Supplementary Note: Side-chain replacements in a nanobody facing the helix and strand surface of bS6m

The site considered here sets a mixed chemical problem. A target helix and neighbouring strands offer a nonpolar surface of alanine, leucine, valine and methionine side chains, but an arginine sits within it, an asparagine and a glutamate lie along one side, and lysine borders the strands. A binder must cover the greasy part closely while giving the charged and polar groups suitable partners. The target is the small ribosomal subunit protein bS6m from Malacalcyonacea, a component of the mitochondrial ribosome, and the binder is a nanobody. Every structure and every outcome below is a computer prediction; none has been measured.

Target sequence: MPRYELSLITRTLNNEGLADVLRRVATLVMEKGGVVRKMENLGQQELPYRMRAHNEWHTYGRYFLFDMDIGPTQLPSFEKELKLDTDLIRPRLVKERPKKKVDEVLHCWTSYKKDSS
Starting nanobody sequence: QVQLVESGGGLVQAGGSLRLSCAASGSISDFFFMGWYRQAPGKQRELVAVIFLQEVIIYADSVEGRSTISSDNAKNTVYLQLSSLKPEDTAVYYCNAYRDISSASDGEYDYWGQGTQVTVSS

Here is the predicted structure of the unmutated complex.
Amino acid sequence: MPRYELSLITRTLNNEGLADVLRRVATLVMEKGGVVRKMENLGQQELPYRMRAHNEWHTYGRYFLFDMDIGPTQLPSFEKELKLDTDLIRPRLVKERPKKKVDEVLHCWTSYKKDSS
Amino acid sequence: QVQLVESGGGLVQAGGSLRLSCAASGSISDFFFMGWYRQAPGKQRELVAVIFLQEVIIYADSVEGRSTISSDNAKNTVYLQLSSLKPEDTAVYYCNAYRDISSASDGEYDYWGQGTQVTVSS
């Protein structure tokens, strides 16, 4: 089963809301037959630019990183359900590659930054 | 089927401390997350503390700084230490656990205990 890094940016939520989001995302992975191997709270940060999600503009978000396995046939439905979640600003999946540079992983969240150079 | 049994509740004076325990009938290393919720009379059940994959801990804003969640895999038990207790902490405290669906032979993955009463007097 292929491995993925899932980076999540949640909208500003109280701690109860953050717990609910993490619970929903992990449950969704498991319902799709996947496995969550690791989860990291990377903290609240100012976004590199104002982002619009679910009819609201956001300037701050909380970043989480999931290390997970999921079948490739489940990816379209998994990503679709993540995009419907109103507490997520930007879910992003990156297929695990052999040994990535730290800079490349960190730049996955700023979708425009690397391409413009 | 997993059984969760809470203990350690009781009557305590404001400013006091309690340690709640949640003993599981199976291995807690199989749970995706475990934690504590509470419900006061006439209110909705609310988060107190949860630990995901033994790595990410989230506390409700109302108890942050005066609560600690921990686990002991050898005893299959999750603990909640509450300190600086206030009358508004009075509630029934419930243990909650989510088991990995692939480990659940009966399709059950969301488990709740019966609750333990905590009463904080002024």

Residues are numbered sequentially along each chain as shown, not by an antibody scheme. In the starting model, binder residues Phe32 (CDR1), Phe52 and Leu53 (CDR2) cover target residues Ala19, Leu22, Ala26, Met30, Val36, Lys38 and Met39 between them. Ile58 (CDR2) rests on target Asn15, Leu18 and Ala19. Target Arg23 has a salt bridge with binder Asp110 and hydrogen bonds with Tyr37 and Asn96, while target Asn15 is hydrogen-bonded by Asp61, Glu64 and the backbone of Tyr59. This nanobody is the first working design, and each design below is compared with the working design of its moment.

The first design carries Ile101→Leu in CDR3, where the isoleucine packs against target Met30. The replacement is predicted to be harmless, and the working design stays as it is. Leu101 has no steady contact with the target, which suggests that this one nonpolar contact contributes little here.

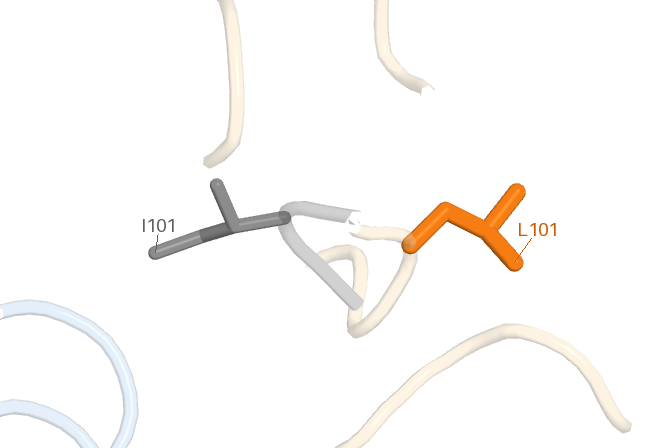
Ile101→Leu, with the old side chain in gray and the new one in orange (target residues are blue in these close-ups); no target residue is close enough to be drawn. Dashes in these pictures mark polar contacts in a single prediction; some don't hold up in repeat predictions, and the text doesn't count them.

The next design combines Phe32→Tyr/Phe52→Leu/Tyr98→Arg. Phe32 covers target Ala26, Met30, Val36 and Met39; Phe52 covers Ala19, Leu22 and Met39; Tyr98, in CDR3, lies against Arg23. Together the replacements are predicted to be strongly harmful, and the working design is kept. The model no longer places the binder with confidence, so new contacts cannot be read. One plausible contributor is Arg98, which brings positive charge towards the positive Arg23, but the three effects cannot be separated.

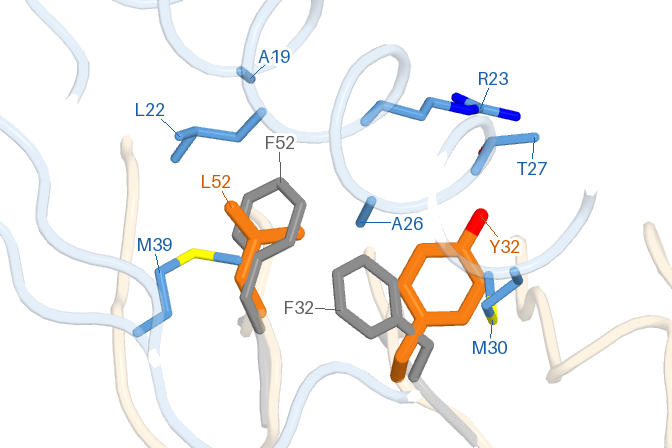
Phe32→Tyr and Phe52→Leu, with the variant laid onto the earlier design's pose, near target Ala19, Leu22, Arg23, Ala26, Thr27, Met30 and Met39.

Val50→Lys changes a CDR2 residue that only grazes target Ala19. The modelled interface deteriorates severely, and the replacement is not carried forward. No reliable placement remains. Lysine is longer than valine and charged, a poor match for a small nonpolar neighbour such as Ala19.

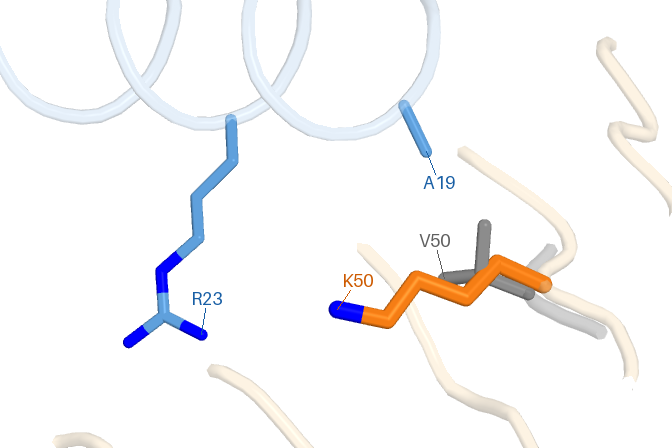
Val50→Lys, with target Ala19 and Arg23.

Phe52→Val tests position 52 alone, where the phenylalanine spans target Ala19, Leu22 and Met39. It is predicted to be harmful, so Phe52 remains. Val52 keeps only Met39. Elsewhere, Phe32 loses Met39 and Ile58 loses Leu18, while Tyr98 gains a hydrogen bond to Thr27. Valine is probably too small to cover what the aromatic ring covers.

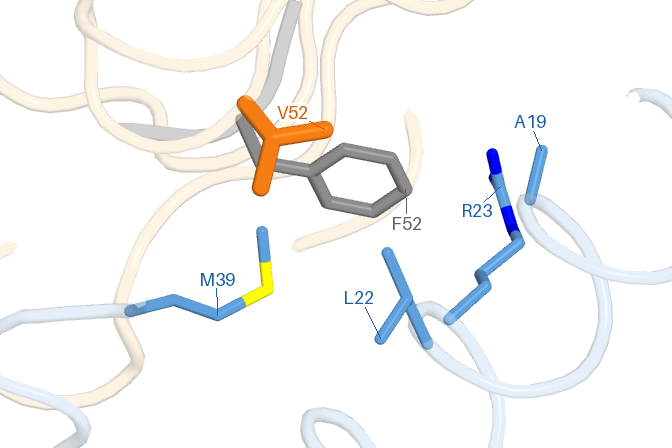
Phe52→Val, with target Ala19, Leu22, Arg23 and Met39.

Another combination is Phe33→Tyr/Leu53→Gln/Val56→Pro. Phe33, in CDR1, packs against target Arg23; Leu53 covers Val36, Lys38 and Met39; Val56, in CDR2, touches Met39, Glu40 and Asn41. The set is predicted to be strongly harmful, and the working design is unchanged. The binding pose becomes uncertain. Glutamine puts a polar group where leucine met largely nonpolar surface, which may contribute, though the blame cannot be divided among the three.

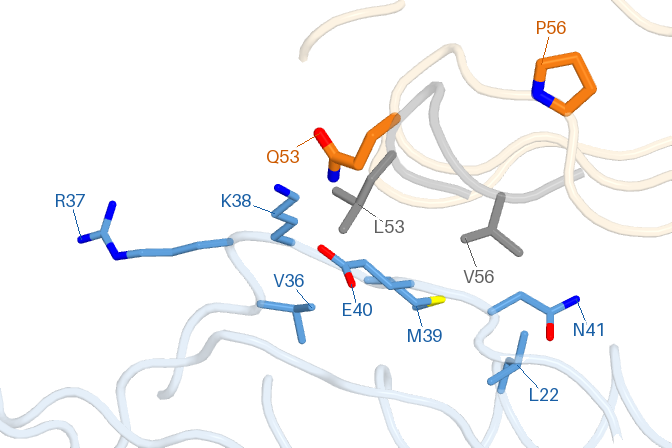
Leu53→Gln and Val56→Pro, with the variant laid onto the earlier design's pose, near target Leu22, Val36, Arg37, Lys38, Met39, Glu40 and Asn41.

Leu53→Asp isolates position 53, with the leucine again covering target Val36, Lys38 and Met39. The modelled interface deteriorates severely, and Leu53 is retained. No trustworthy pose is returned. Aspartate could in principle attract Lys38, but it cannot replace leucine's nonpolar contact with Val36 and Met39, and that loss probably matters more.

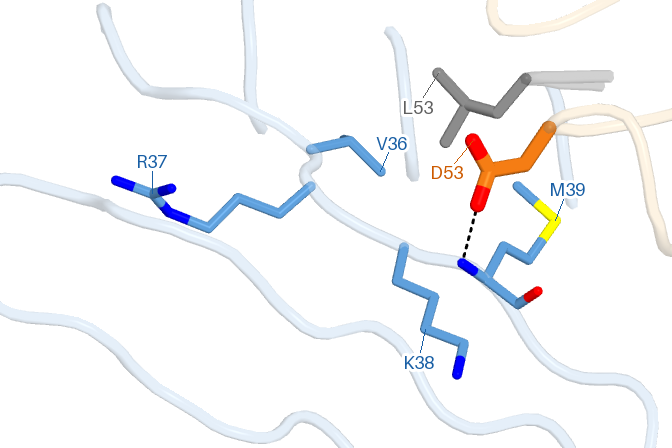
Leu53→Asp, with target Val36, Arg37, Lys38 and Met39.

Phe32→Tyr/Phe33→Val/Phe52→Met alters three aromatic residues at once: Phe32 over target Ala26, Met30, Val36 and Met39, Phe33 against Arg23, and Phe52 over Ala19, Leu22 and Met39. The outcome is predicted to be harmful, and all three phenylalanines stay. The model does not settle on a placement. Two aromatic rings are lost and a hydroxyl is added to the third, so reduced aromatic cover is a reasonable suspect, but no single replacement can be held responsible.

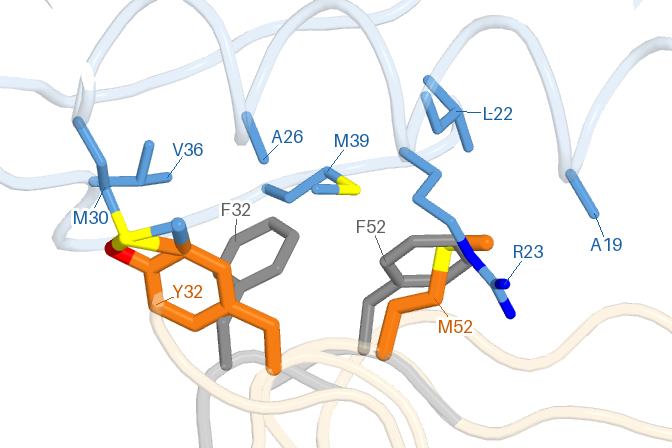
Phe32→Tyr and Phe52→Met, with target Ala19, Leu22, Arg23, Ala26, Met30, Val36 and Met39.

Asn96→Trp replaces a CDR3 residue that is hydrogen-bonded to target Arg23. It is predicted to be harmful, and Asn96 is kept. The pose is again uncertain, so the fate of Arg23 is unclear. Tryptophan is much bulkier than asparagine, and crowding is one possible cause.

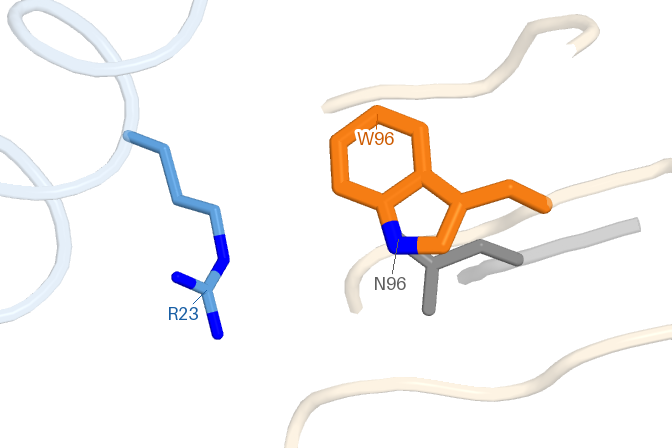
Asn96→Trp, with target Arg23.

Tyr59→His lies at the end of CDR2, where the tyrosine's backbone, not its side chain, hydrogen-bonds to target Asn15. The replacement is predicted to be harmless, and the working design does not change. His59 keeps the same backbone bond, which fits the result, since the side chain has no listed role. Phe32 does lose its contact with Met39.

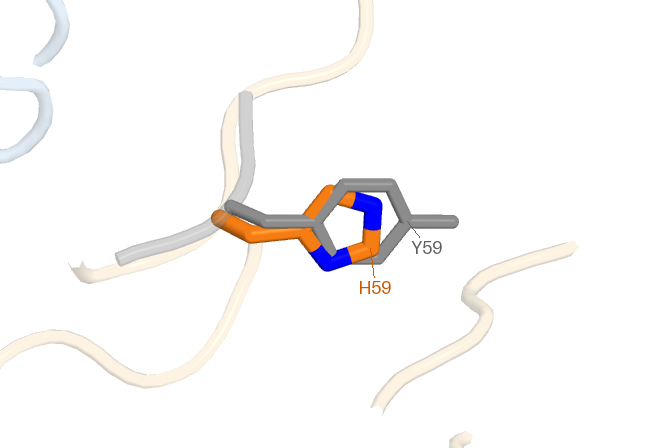
Tyr59→His; no target residue is close enough to be drawn.

Phe33→Trp enlarges the aromatic side chain that packs on target Arg23. It is predicted to be helpful, and the design with Trp33 becomes the working design. Trp33 still packs on Arg23, now joined by Phe52, while Asn96 loses its hydrogen bond and Asp110 its salt bridge to that arginine. The larger aromatic surface may suit Arg23 better, although the contacts alone do not show why this outweighs the lost polar ones.

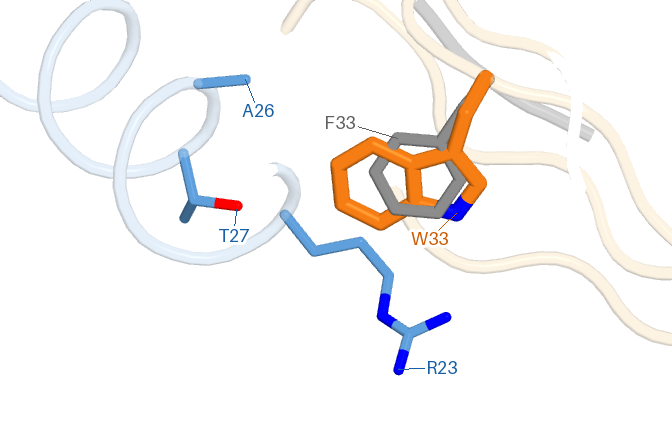
Phe33→Trp, with target Arg23, Ala26 and Thr27.

Leu53→Gly removes the side chain that, in this working design, covers target Val36 and Lys38. The modelled interface deteriorates, and Leu53 stays. Gly53 has no steady contact with the target. Having no side chain, glycine simply cannot supply the nonpolar cover that leucine gives.

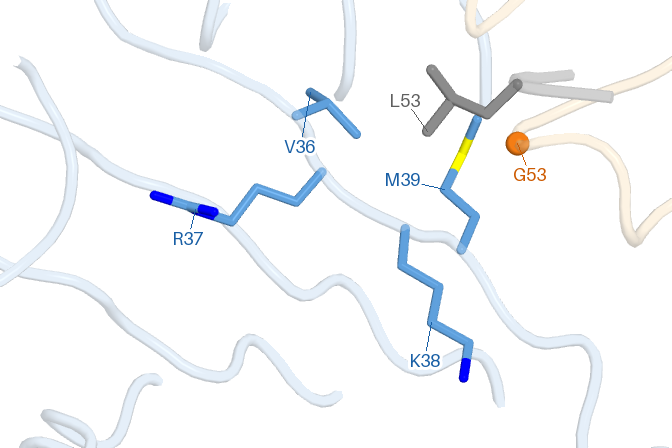
Leu53→Gly, with target Val36, Arg37, Lys38 and Met39.

Tyr98→Trp starts from a tyrosine that now packs on target Met30. The replacement is predicted to be strongly harmful, and Tyr98 remains. Trp98 does reach Arg23, Ala26 and Thr27, and Asn96 regains its bond to Arg23. Yet Phe32 loses Val36, Phe52 loses Arg23 and Ile58 loses Leu22. The larger ring may disturb its neighbours, but the contacts do not account for so large a decline.

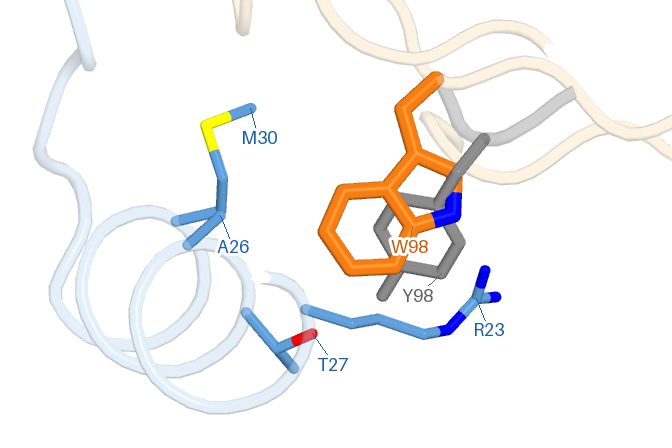
Tyr98→Trp, with target Arg23, Ala26, Thr27 and Met30.

Phe32→Ile/Ile58→Leu/Tyr98→Arg changes all three loops' contact with the helix. Phe32 touches target Met30 and Val36, Ile58 touches Asn15, Ala19 and Leu22, and Tyr98 touches Met30. The set is predicted to be harmless, so the working design stands. Ile32 and Arg98 both retain Met30, and Leu58 packs on Leu18 and Ala19, but Asp61 loses its contacts with Asn15. Preserved nonpolar contact may offset that loss; the individual effects remain hidden.

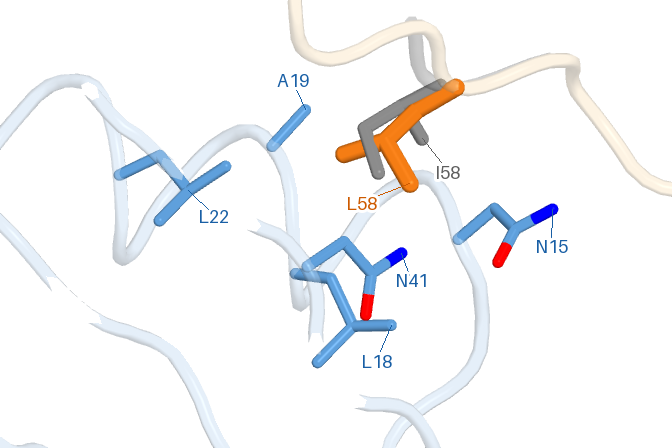
Ile58→Leu, with target Asn15, Leu18, Ala19, Leu22 and Asn41.

Ile58→Thr examines position 58 by itself, where the isoleucine packs on target Asn15, Ala19 and Leu22. The modelled interface deteriorates severely, and Ile58 is retained. Confidence in the pose is lost. Threonine is smaller and more polar than isoleucine, so it probably covers Ala19 and Leu22 less well.

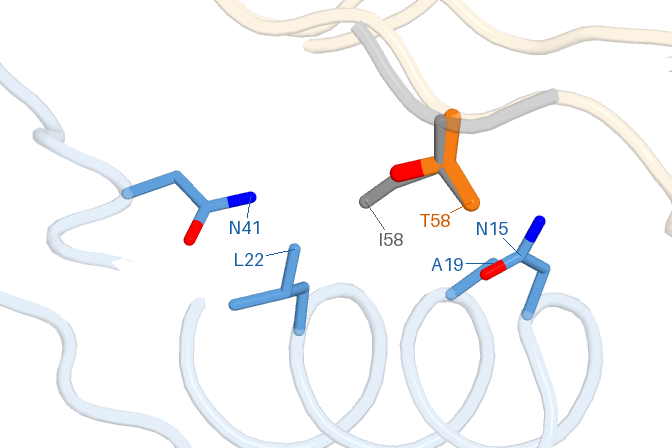
Ile58→Thr, with target Asn15, Ala19, Leu22 and Asn41.

Phe52→Ile returns to the central CDR2 aromatic, which here packs on target Leu22, Arg23 and Met39. It is predicted to be harmful, and Phe52 is kept. Ile52 holds Leu22 and Met39 but not Arg23, and the whole pose shifts. Trp33 gains Ala19 and Tyr98 gains Arg23, whereas Phe32 loses Val36 and Ile58 loses Leu22. An aliphatic side chain seems unable to stand in for the aromatic ring.

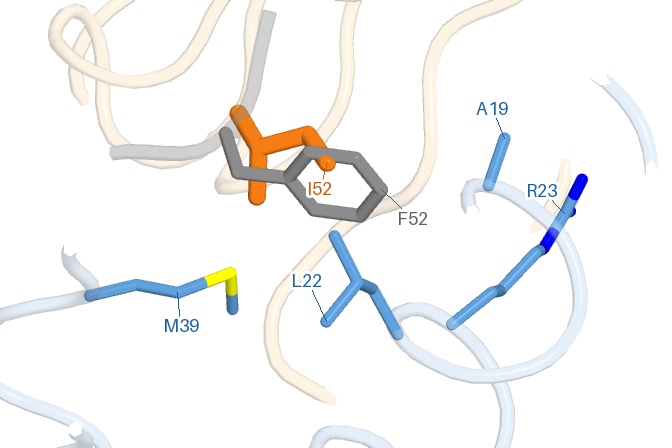
Phe52→Ile, with target Ala19, Leu22, Arg23 and Met39.

Tyr98→Ile replaces the CDR3 tyrosine on target Met30 with a smaller aliphatic residue. The modelled interface improves, and Ile98 enters the working design. It packs on Arg23 instead; Trp33 gains Ala19 and Leu22, and Phe52 gains Ala26. Against this, Phe32 loses Val36, Phe52 loses Arg23 and Val56 loses Glu40. The smaller side chain may leave Trp33 more room on the nonpolar surface.

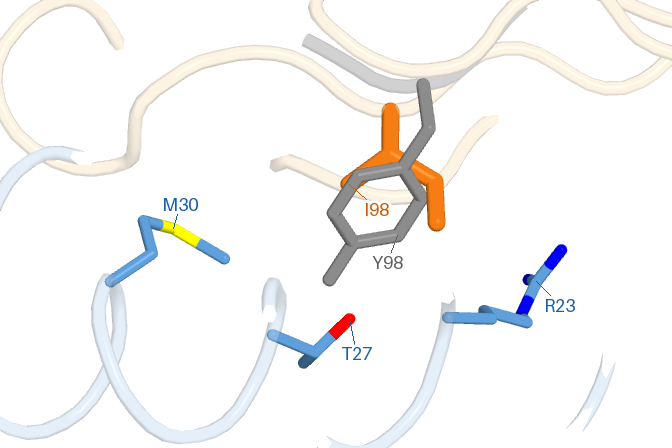
Tyr98→Ile, with target Arg23, Thr27 and Met30.

Met34→Leu/Val56→Tyr/Ile101→Thr joins a CDR1 residue without steady target contact to two that pack on target methionines: Val56 on Met39 and Ile101 on Met30. Together they are predicted to be helpful, and all three are carried forward. Leu34 still makes no steady contact. Tyr56 and Thr101 keep the packing, and each side chain adds a hydrogen bond to the backbone of its methionine. Those added polar contacts may explain the gain, but the shares of the three replacements are unknown.

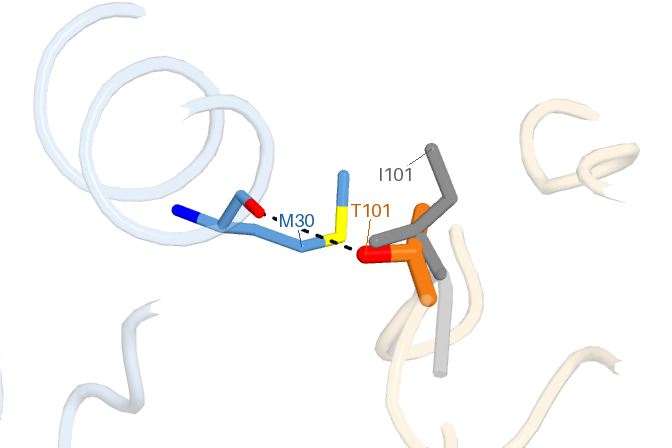
Ile101→Thr, with target Met30.

Trp33→Phe/Tyr56→Phe/Arg99→Ala alters Trp33, on target Ala19, Leu22 and Arg23; Tyr56, packed on Met39 and bonded to its backbone; and Arg99, a CDR3 residue that only grazes Met30. The combination is predicted to be strongly harmful, and the working design is left intact. Phe33 keeps the same three neighbours, and Phe56 even spreads over Leu18, Leu22, Met39, Asn41 and Phe64. Without its hydroxyl, however, Phe56 cannot make the tyrosine's bond, and Thr101 loses its own bond to Met30. These losses may contribute, but they do not fully explain the size of the decline.

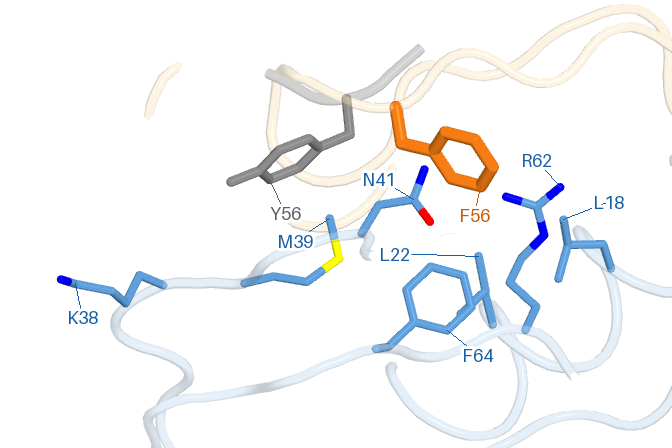
Tyr56→Phe, with target Leu18, Leu22, Lys38, Met39, Asn41, Arg62 and Phe64.

The series ends here, and the best design is the one carrying Phe33→Trp, Tyr98→Ile and Met34→Leu/Val56→Tyr/Ile101→Thr. Its predicted improvement over the starting nanobody is large, and its interface is modelled with confidence.

Final nanobody sequence: QVQLVESGGGLVQAGGSLRLSCAASGSISDFFWLGWYRQAPGKQRELVAVIFLQEYIIYADSVEGRSTISSDNAKNTVYLQLSSLKPEDTAVYYCNAIRDTSSASDGEYDYWGQGTQVTVSS

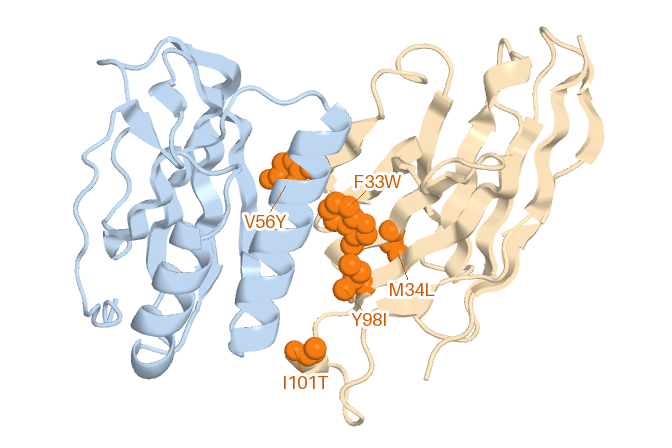
The whole final complex, with the target in pale blue, the binder in pale orange and the side chains that differ from the start as orange spheres.

What this target wants, as far as the predictions show, is a nonpolar and largely aromatic centre with polar contacts around it. At binder position 52 they favor phenylalanine, over target Leu22, Ala26, Met39 and Phe66; valine and isoleucine are each harmful alone. Position 33 favors tryptophan over phenylalanine, against Ala19, Leu22 and Arg23. Position 53 needs a nonpolar side chain such as leucine over Val36 and Lys38, since both aspartate and glycine fail there. Position 58 favors a sizeable aliphatic residue: threonine is strongly harmful, while leucine is tolerated within one combination. Position 98 favors isoleucine over tyrosine and disfavors tryptophan; arginine there appears only in combinations, one harmful and one harmless.

Tyrosine at 56 and threonine at 101 look favorable for bonding to the backbones of Met39 and Met30, but this rests on combined replacements. Around the edge, Asn96, Asp110 and Tyr37 serve Arg23, while Asp61, Glu64 and the backbone of Tyr59 serve Asn15. Of these, only 96 and 59 are tested: tryptophan at 96 is harmful, and histidine at 59 is harmless. The predictions also advise against lysine at 50. One untested concern remains in the final model, where binder Glu46 sits close to target Glu16, a pairing of like charges that may be worth relieving.